# Substitutions in a minibinder against an SNF2-related protein

The binder covers a largely hydrophobic surface on an SNF2-related protein from Bacillota: an exposed β-strand edge, with a lysine-bearing helix on one side and a helix rich in aromatic residues on the other. All structures and binding effects described here are computed, and none has been measured.

Target sequence: MGLGKTFVGSEKLWELNTPFNLVICQKSKINDWIDHFNEYYSDDYQVIRYSKQPISTIPTDSILVVNYETAWRRPELLKLRNFTLMLDESSKIKNERSNQSKFILKLKPENVILLSGTPTGGKYEELWSNFICWDGISRRKYF

Starting binder, 81 residues: DRHMILVYRRDEDAISITIRLGGLFGITPEELARRLRERDDDATYVEDGEDLVVRLPRDPEIVARFAEAFRALLAELEREQ

A model of the two together, with the target as the first chain:
Amino acid sequence: MGLGKTFVGSEKLWELNTPFNLVICQKSKINDWIDHFNEYYSDDYQVIRYSKQPISTIPTDSILVVNYETAWRRPELLKLRNFTLMLDESSKIKNERSNQSKFILKLKPENVILLSGTPTGGKYEELWSNFICWDGISRRKYF
Amino acid sequence: DRHMILVYRRDEDAISITIRLGGLFGITPEELARRLRERDDDATYVEDGEDLVVRLPRDPEIVARFAEAFRALLAELEREQ
């Protein structure tokens, strides 16, 4: 279900209040996130289903929504600055030391929100790796 | 309904990590802070509703020690289930 997760995540994103926001989720959840932000935050954000838009064309106060498989195939996203990154169901990232993980670690967000609906028995060690590397802690120390 | 949310925020001289376990493990923010203090001396803790806010200096060694303490505690909590 995850209704509490969605509302808490979007509230934290709103409170952090960065000019840009990037939500990476499973492909099946893209429309759910777009609908959620349009329903509850339409006065605050322009919600964009990201595909290939140049970052220079993205207006301030936008939320870009993209799935994990598309994101790592879009190096243009690495130009994004001054943004909050939200990773929905981040515990389900497959091939965790591969393209998806490497791409996420190259992003330069101001803030990171990690949402997991089922962390028990899950892969929160992978969340660790991503978090520890995000604040500039040496990747060599953990990988 | 059950969820974990972690929010990492960079401040000018610190990082703040907000932890919400959302009913996982049956643990309150107060108990979570108590268990973390048993494993780490470097952080300060503030309870905020269902959240535990952890404040750390922006020192790579301090952050790494906290991250290991939190990982170890999560593993322990999972075993207690």
């Amino acid at each position: 279900m995850g209704l509490g997760k969605t509302f808490v995540g979007s509230e934290k994103l709103w409170e952090l209040n960065t000019p840009f926001n990037l939500v990476i989720c499973q492909k099946s959840k893209i429309n759910d996130w777009i609908d959620h932000f349009n329903e509850y935050y339409s006065d605050d954000y322009q919600v964009i289903r990201y595909s290939k838009q140049p970052i220079s064309t993205i207006p301030t106060d936008s939320i870009l929504v993209v799935n994990y498989e598309t994101a790592w195939r879009r190096p243009e996203l690495l130009k994004l600055r001054n943004f909050t990154l939200m990773l929905d169901e981040s515990s389900k990232i497959k091939n965790e030391r591969s393209n998806q993980s490497k791409f996420i670690l190259k992003l330069k967000p101001e803030n990171v929100i990690l949402l997991s609906g089922t962390p028990t028995g899950g892969k929160y060690e992978e969340l660790w790796s991503n978090f520890i590397c995000w604040d500039g802690i040496s990747r060599r120390k953990y990988f | 309904d059950r969820h974990m949310i972690l929010v990492y925020r960079r401040d000018e001289d610190a990082i703040s990590i907000t932890i919400r376990l959302g009913g996982l493990f049956g643990i309150t923010p107060e108990e979570l802070a108590r268990r973390l203090r048993e494993r780490d001396d470097d952080a300060t803790y503030v309870e905020d509703g269902e959240d535990l806010v952890v404040r750390l200096p922006r020192d790579p060694e301090i952050v790494a020690r906290f991250a290991e303490a939190f990982r170890a505690l999560l593993a322990e909590l999972e075993r207690e289930q």

In the starting model, Met4, Leu6 and Tyr8 of the binder's first strand form backbone hydrogen bonds with target Ser116, Leu114 and Val112, respectively. The binder's second helix lies across target Trp128. Every substitution is in the binder, and each mutant is built from and compared with the reference, the best design up to that point.

## 1. p.Arg20Glu

Arg20, in the binder's second strand, rests against target Val8, close to the like charge of target Lys12. With glutamate here, predicted binding is reduced.

Glu20 only grazes those residues, although binder Ile5 now reaches target Lys12. Lost packing may outweigh any relief from charge repulsion.

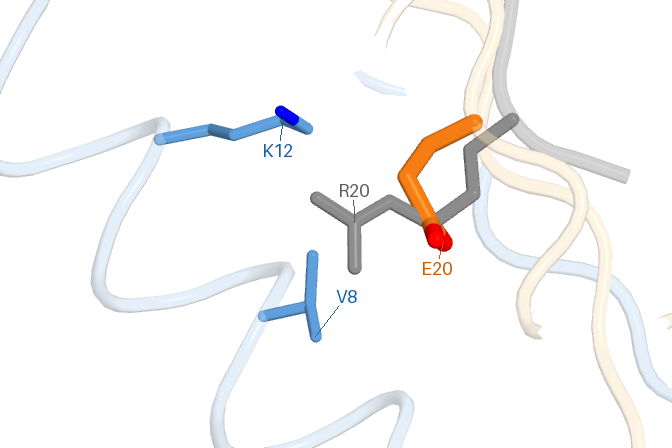
The p.Arg20Glu site with target Val8 and Lys12, showing the old side chain in gray, the new one in orange and target residues in blue. Throughout, dashed lines are the polar contacts of just the one model drawn; the text counts only contacts that most of the models share.

## 2. p.His3Tyr

His3, early in the binder's first strand, touches target Lys5. Predicted binding is improved by tyrosine, and this mutant becomes the reference.

Tyr3 keeps that contact and also covers target Gly4. Glycine has no side chain to shield the helix backbone, so it plausibly offers the larger ring a surface to lie against.

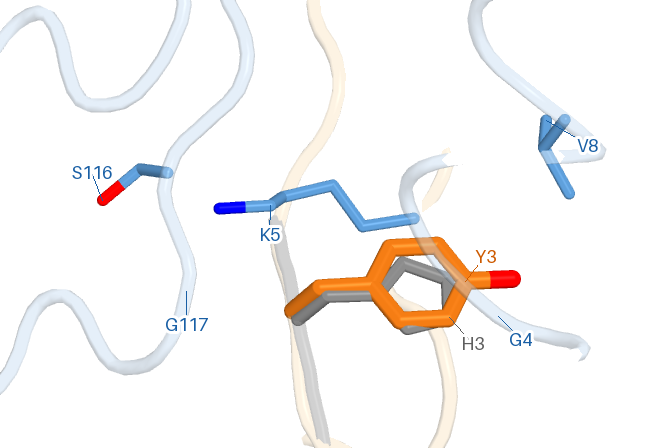
The p.His3Tyr substitution beside target Gly4, Lys5 and Val8.

## 3. p.Arg20Glu, p.Glu68Pro and p.Glu78Ser

Binder Arg20 sits near target Lys12. In the binder's second helix, Glu68 has no lasting target contact, while Glu78 hydrogen-bonds to the backbone of target Gly121. For the combination, predicted binding is reduced.

Glu20 forms a salt bridge with target Lys12, but Ser78 only brushes target Tyr124, the binder shifts, and its Met4 leaves target Pro119. The lost hydrogen bond or proline's tendency to disrupt helices could contribute.

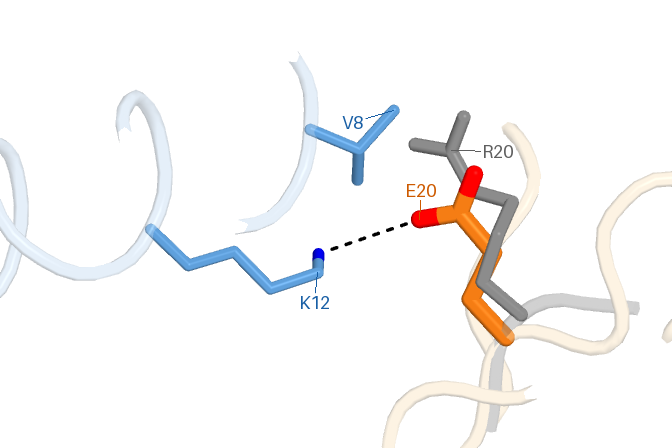
The p.Arg20Glu site in this mutant, with target Val8 and Lys12.

## 4. p.Arg9Gln

Arg9, in the binder's first strand, leans on target Leu16. Predicted binding is essentially unchanged with glutamine, so the reference stays.

Gln9 touches the same leucine, suggesting that this contact needs no positive charge. Binder Met4 loses target Pro119 at no evident cost.

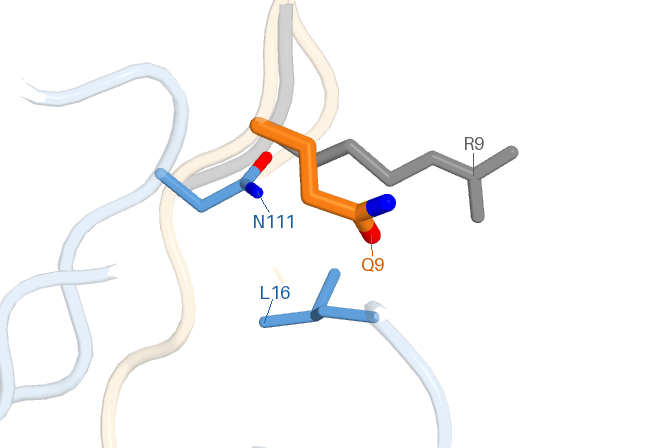
The p.Arg9Gln substitution with target Leu16 and Asn111.

## 5. p.Tyr3Glu

Binder Tyr3 covers target Gly4 and Lys5. When glutamate replaces it, predicted binding is reduced.

Glu3 makes a salt bridge to target Lys5 and touches target Gly117, but no longer covers Gly4. A surface ion pair competes with water and apparently cannot replace the ring's packing.

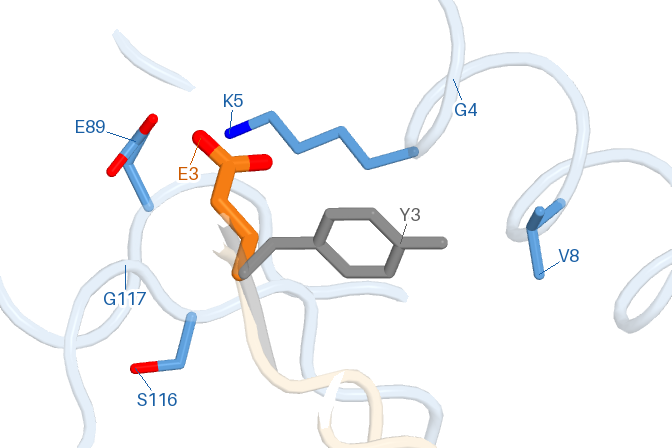
The p.Tyr3Glu site among target Gly4, Lys5, Glu89 and Gly117.

## 6. p.Arg9Glu

This substitution reverses the charge of binder Arg9, which lies against target Leu16. It leaves predicted binding about the same and is not kept.

Glu9 maintains the contact, and binder Pro60 picks up target Ile137. The leucine probably meets the side chain's hydrocarbon stem, which arginine, glutamine and glutamate all provide.

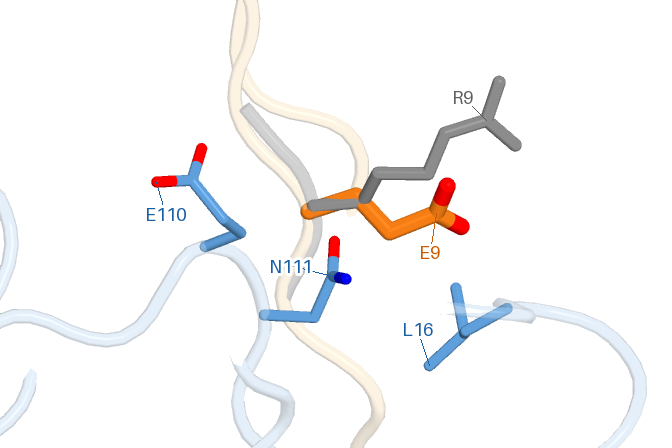
The p.Arg9Glu substitution near target Leu16, Glu110 and Asn111.

## 7. p.Leu6His, p.Tyr8Arg and p.Phe25Met

Binder Leu6 and Tyr8 pair with target Leu114 and Val112, and the tyrosine ring also meets target Phe131 and Trp134. Phe25, in a binder loop, has no persistent target partner. Predicted binding is greatly reduced.

The strand slips out of register. His6 takes over the backbone bond to target Val112, Arg8 is left skimming target Glu110 and Asn111, and Met25 stays unengaged. Binder Tyr3 loses its contacts, and Met4 its bond to target Ser116. Polar side chains probably suit this hydrophobic face poorly, though no substitution is isolated.

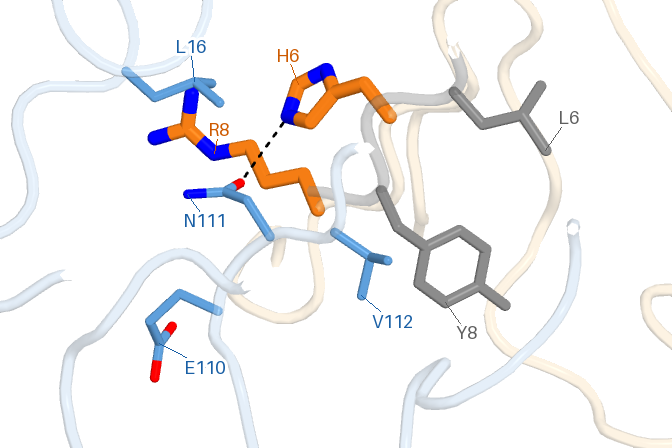
The p.Leu6His and p.Tyr8Arg sites with target Leu16, Glu110, Asn111 and Val112, the old binder overlaid on the new pose.

## 8. p.Arg9Leu, p.Arg10Phe and p.Glu61Asp

Binder Arg9 touches target Leu16, and its neighbor Arg10 lightly brushes target Glu110, Trp134 and Asp135. Glu61, in the binder's second helix, forms a salt bridge with target Lys141. Together the substitutions reduce predicted binding.

Leu9 retains its contact, Phe10 finds little to rest on, and Asp61 loses the salt bridge. Aspartate's shorter reach is one possible cause, and a poorly buried phenylalanine is another.

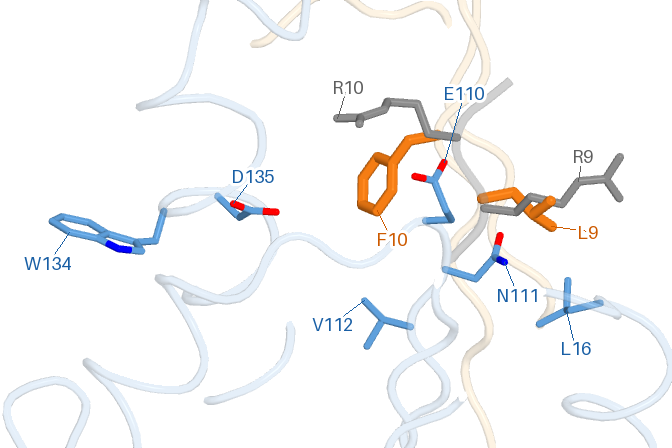
The p.Arg9Leu and p.Arg10Phe substitutions with target Leu16, Glu110, Val112 and Trp134.

## 9. p.Tyr8Leu, p.Arg71Tyr and p.Ala75Met

Binder Tyr8 contacts target Val112, Phe131 and Trp134. In the binder's second helix, Arg71 lies against target Glu125, and Ala75 makes no regular contact. Predicted binding is roughly unchanged, and the reference stands.

Leu8 preserves the strand pairing and trades target Trp134 for Ile132. Tyr71 hydrogen-bonds to target Glu125 and meets target Trp128, while Met75 reaches target Thr120. Position 8 seems to accept an aliphatic residue, but the contacts do not explain why the additions bring no gain.

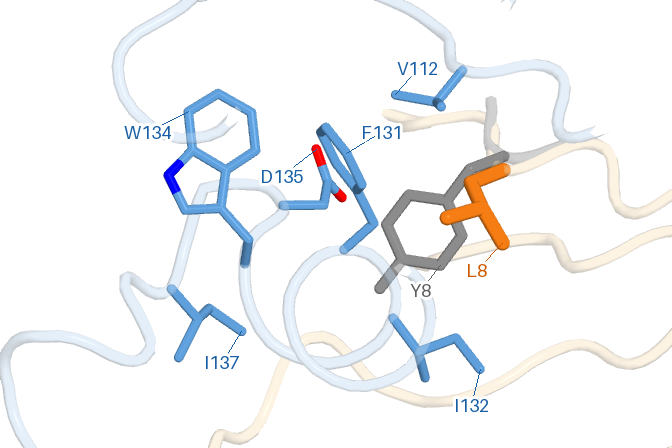
The p.Tyr8Leu site with target Val112, Phe131, Ile132 and Trp134.

## 10. p.Leu6Met, p.Arg20Asp and p.Glu78Tyr

Binder Leu6 both pairs with and presses against target Leu114, Arg20 lies near target Lys12, and Glu78 bonds to target Gly121. Here predicted binding is reduced.

The binder shifts, and its Met6 keeps the backbone bond but loses the packing. Asp20 and Tyr78 make only glancing contact. Any of these losses might be responsible, and new contacts along the binder's second helix apparently do not compensate.

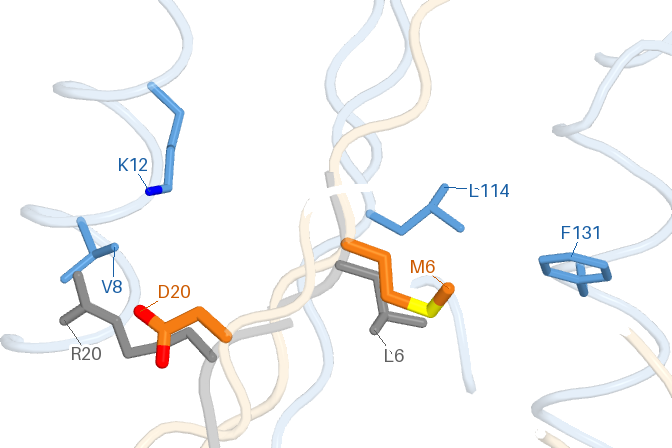
The p.Leu6Met and p.Arg20Asp substitutions with target Val8, Lys12, Leu114 and Phe131.

## 11. p.Tyr8Asp, p.Arg20Tyr and p.Glu61Ala

Binder Tyr8 sits among target Val112, Phe131 and Trp134, Arg20 is near target Lys12, and Glu61 pairs with target Lys141. The result is a large reduction in predicted binding.

Tyr20 touches target Val8, but Asp8 loses both backbone pairing and hydrophobic contacts, and Ala61 has no salt bridge. The binder moves, pulling its Tyr3 off the target and breaking the bond from Met4 to target Ser116. The resemblance to mutant 7 suggests that a charge of either sign at position 8 upsets the strand, although neither is tested alone.

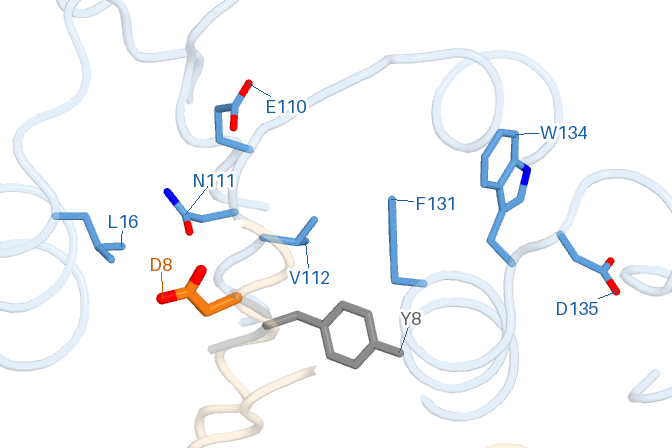
The p.Tyr8Asp site with target Asn111, Val112, Phe131 and Trp134.

## 12. p.Arg71Lys

Binder Arg71 rests on target Glu125. With lysine, predicted binding is effectively unchanged, and arginine is retained.

Lys71 touches target Glu125 and Trp128. Both residues offer a long stem and a positive tip near the glutamate, which may make them interchangeable.

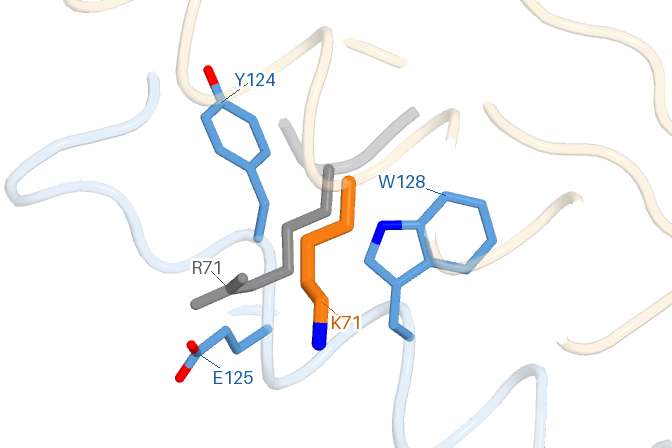
The p.Arg71Lys substitution beside target Tyr124, Glu125 and Trp128.

## 13. p.Tyr3Arg, p.Arg9Lys and p.Leu24Tyr

Binder Tyr3 lies over target Gly4 and Lys5, Arg9 meets target Leu16, and the loop residue Leu24 touches target Pro119. Predicted binding is reduced for this mutant.

Lys9 and Tyr24 keep the same partners, whereas Arg3 turns toward target Ser116 and Gly117, and the pose changes. Loss of the ring at position 3 is a plausible cause, in line with mutant 5.

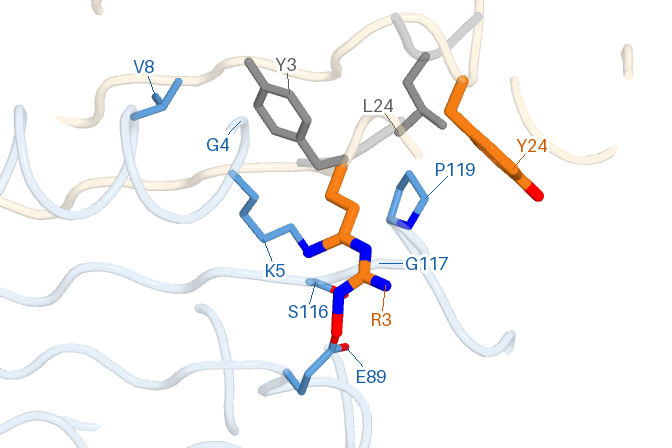
The p.Tyr3Arg and p.Leu24Tyr sites with target Gly4, Lys5, Ser116, Gly117 and Pro119.

## 14. p.Tyr3Ser

Serine keeps a hydroxyl at binder position 3 without the ring that spans target Gly4 and Lys5. The substitution reduces predicted binding.

Ser3 reaches only target Lys5. Elsewhere, binder Met4 loses target Pro119 and binder Ala67 gains target Ile132. Histidine, glutamate, arginine and serine all miss target Gly4, supporting the idea that tyrosine helps by covering it.

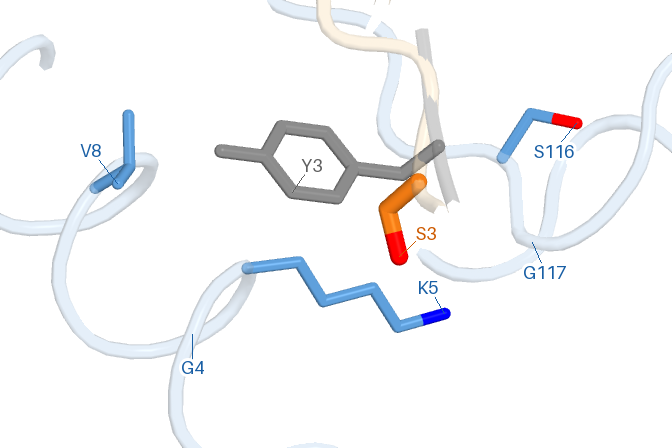
The p.Tyr3Ser substitution near target Gly4, Lys5 and Val8.

## 15. p.Tyr8Ile, p.Glu12Pro and p.Val63Asn

Binder Tyr8 pairs with target Val112 and lies against target Phe131 and Trp134. Neither Glu12, in a binder loop, nor Val63, in its second helix, consistently touches the target. Predicted binding is improved, and all three substitutions join Tyr3 in the new reference.

Ile8 holds the backbone bond and nestles against target Phe131 and Ile132. Asn63 meets target Cys133, while Pro12 remains off the interface. In the shifted pose, binder Phe66 reaches target Ile132, Arg71 touches target Trp128, and Glu78 hydrogen-bonds to target Thr120. The β-branched isoleucine may favor the strand and let the helix settle, and proline may stiffen the loop, but the gain belongs to the set.

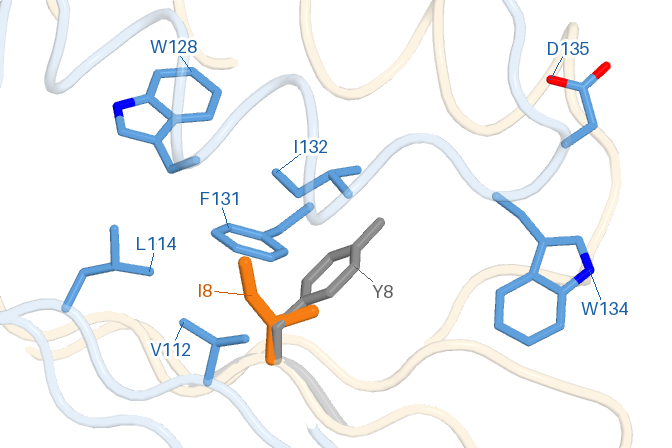
The p.Tyr8Ile site with target Val112, Phe131, Ile132 and Trp134.

## 16. p.Glu68Asp

Binder Glu68 has no stable partner on the target. Shortening it to aspartate leaves predicted binding about the same, so the reference is kept.

Asp68 is similarly unengaged, which probably explains the lack of effect.

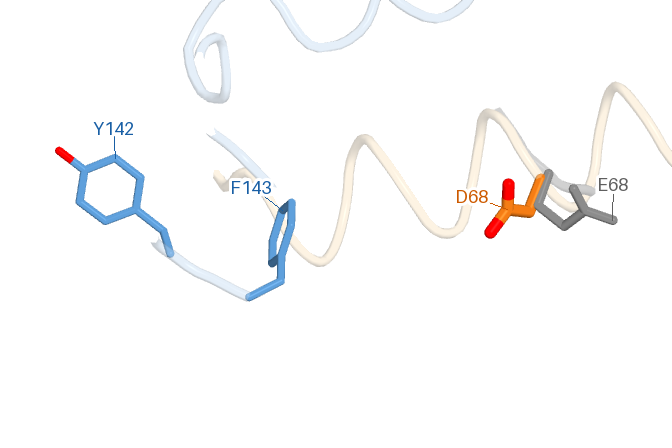
The p.Glu68Asp substitution with target Tyr142 and Phe143.

## 17. p.Ala64Val

Ala64, in the binder's second helix, just grazes target Cys133. Predicted binding is practically unchanged by valine, which is not carried forward.

Val64 fits against target Cys133 and Tyr142, while binder Ala67 loses target Ser129. The gain and loss may cancel.

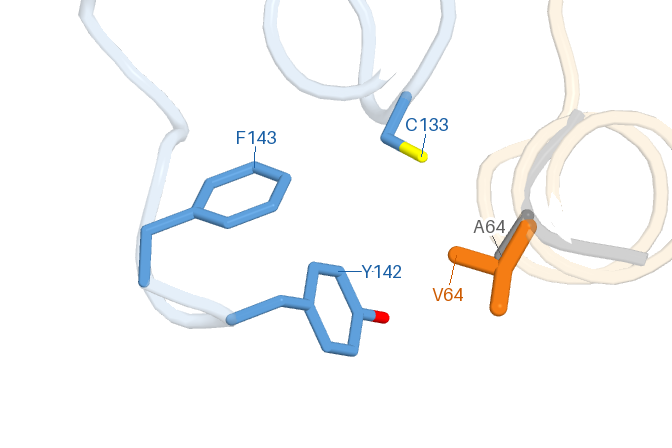
The p.Ala64Val site beside target Cys133, Tyr142 and Phe143.

## 18. p.Tyr3Ser, p.Leu6Tyr and p.Ile8Leu

Along the binder's first strand, Tyr3 covers target Gly4 and Lys5, Leu6 contacts target Leu114 and Trp128, and Ile8 meets target Phe131 and Ile132. With all three replaced, predicted binding is reduced.

Tyr6 and Leu8 preserve their partners and backbone bonds, but Ser3 misses target Gly4. Binder Phe66 also loses target Ile132, and Glu78 its bond to target Thr120. Serine likely contributes, given mutant 14, while the effects of the other substitutions remain unresolved.

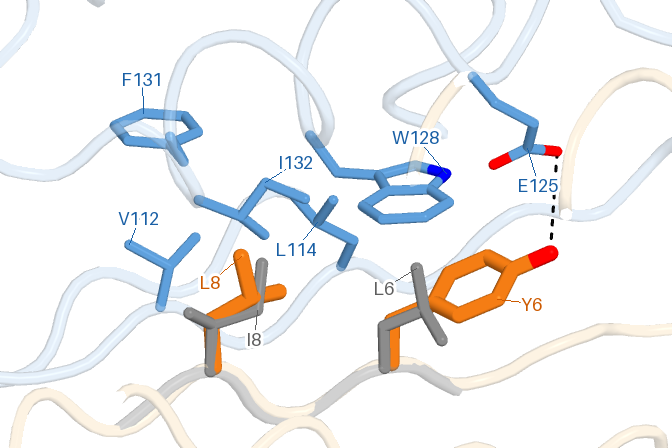
The p.Leu6Tyr and p.Ile8Leu substitutions with target Leu114, Trp128, Phe131 and Ile132.

## The best design and what the target favors

Mutant 15 is the best design overall, carrying p.His3Tyr, p.Tyr8Ile, p.Glu12Pro and p.Val63Asn. Its predicted binding is improved over the start, and its interface is modelled with confidence.

Final binder: DRYMILVIRRDPDAISITIRLGGLFGITPEELARRLRERDDDATYVEDGEDLVVRLPRDPEINARFAEAFRALLAELEREQ

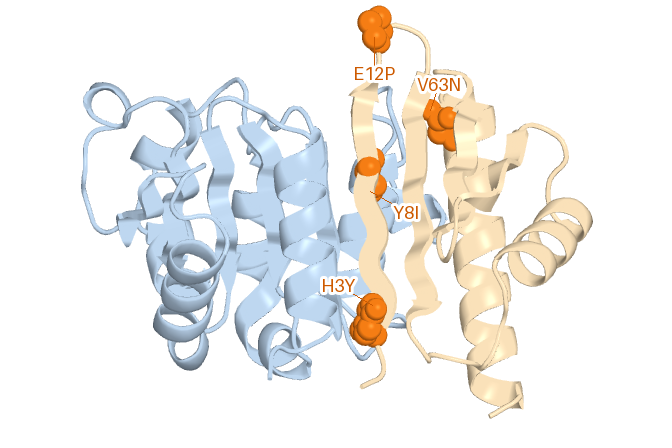
The whole final complex, with the target in pale blue, the binder in pale orange and side chains that differ from the start as orange spheres.

The predictions favor a binder strand that extends the target's sheet, with binder positions 4, 6, 8 and 10 pairing with target Ser116, Leu114, Val112 and Glu110. Hydrophobic side chains at binder positions 4 through 8 suit the surfaces on both sides of this strand. Tyrosine at position 3, over target Gly4 and Lys5, is the only gain traced to a single substitution.

The binder's second helix completes the modelled interface, with hydrophobic Phe66 on target Ile132, and Phe70 and Leu74 on target Trp128. Beside them, binder Arg71 pairs with target Glu125, and binder Glu78 bonds to target Thr120. Binder position 9 tolerates either charge, and positions 64, 68 and 71 accept conservative changes.

The predictions disfavor replacing binder Tyr3 with a small or charged residue, or making position 20 acidic, even where a salt bridge results. The largest predicted losses come in mutants that put a charge at binder position 8, so the models favor keeping that side chain hydrophobic and the strand in register.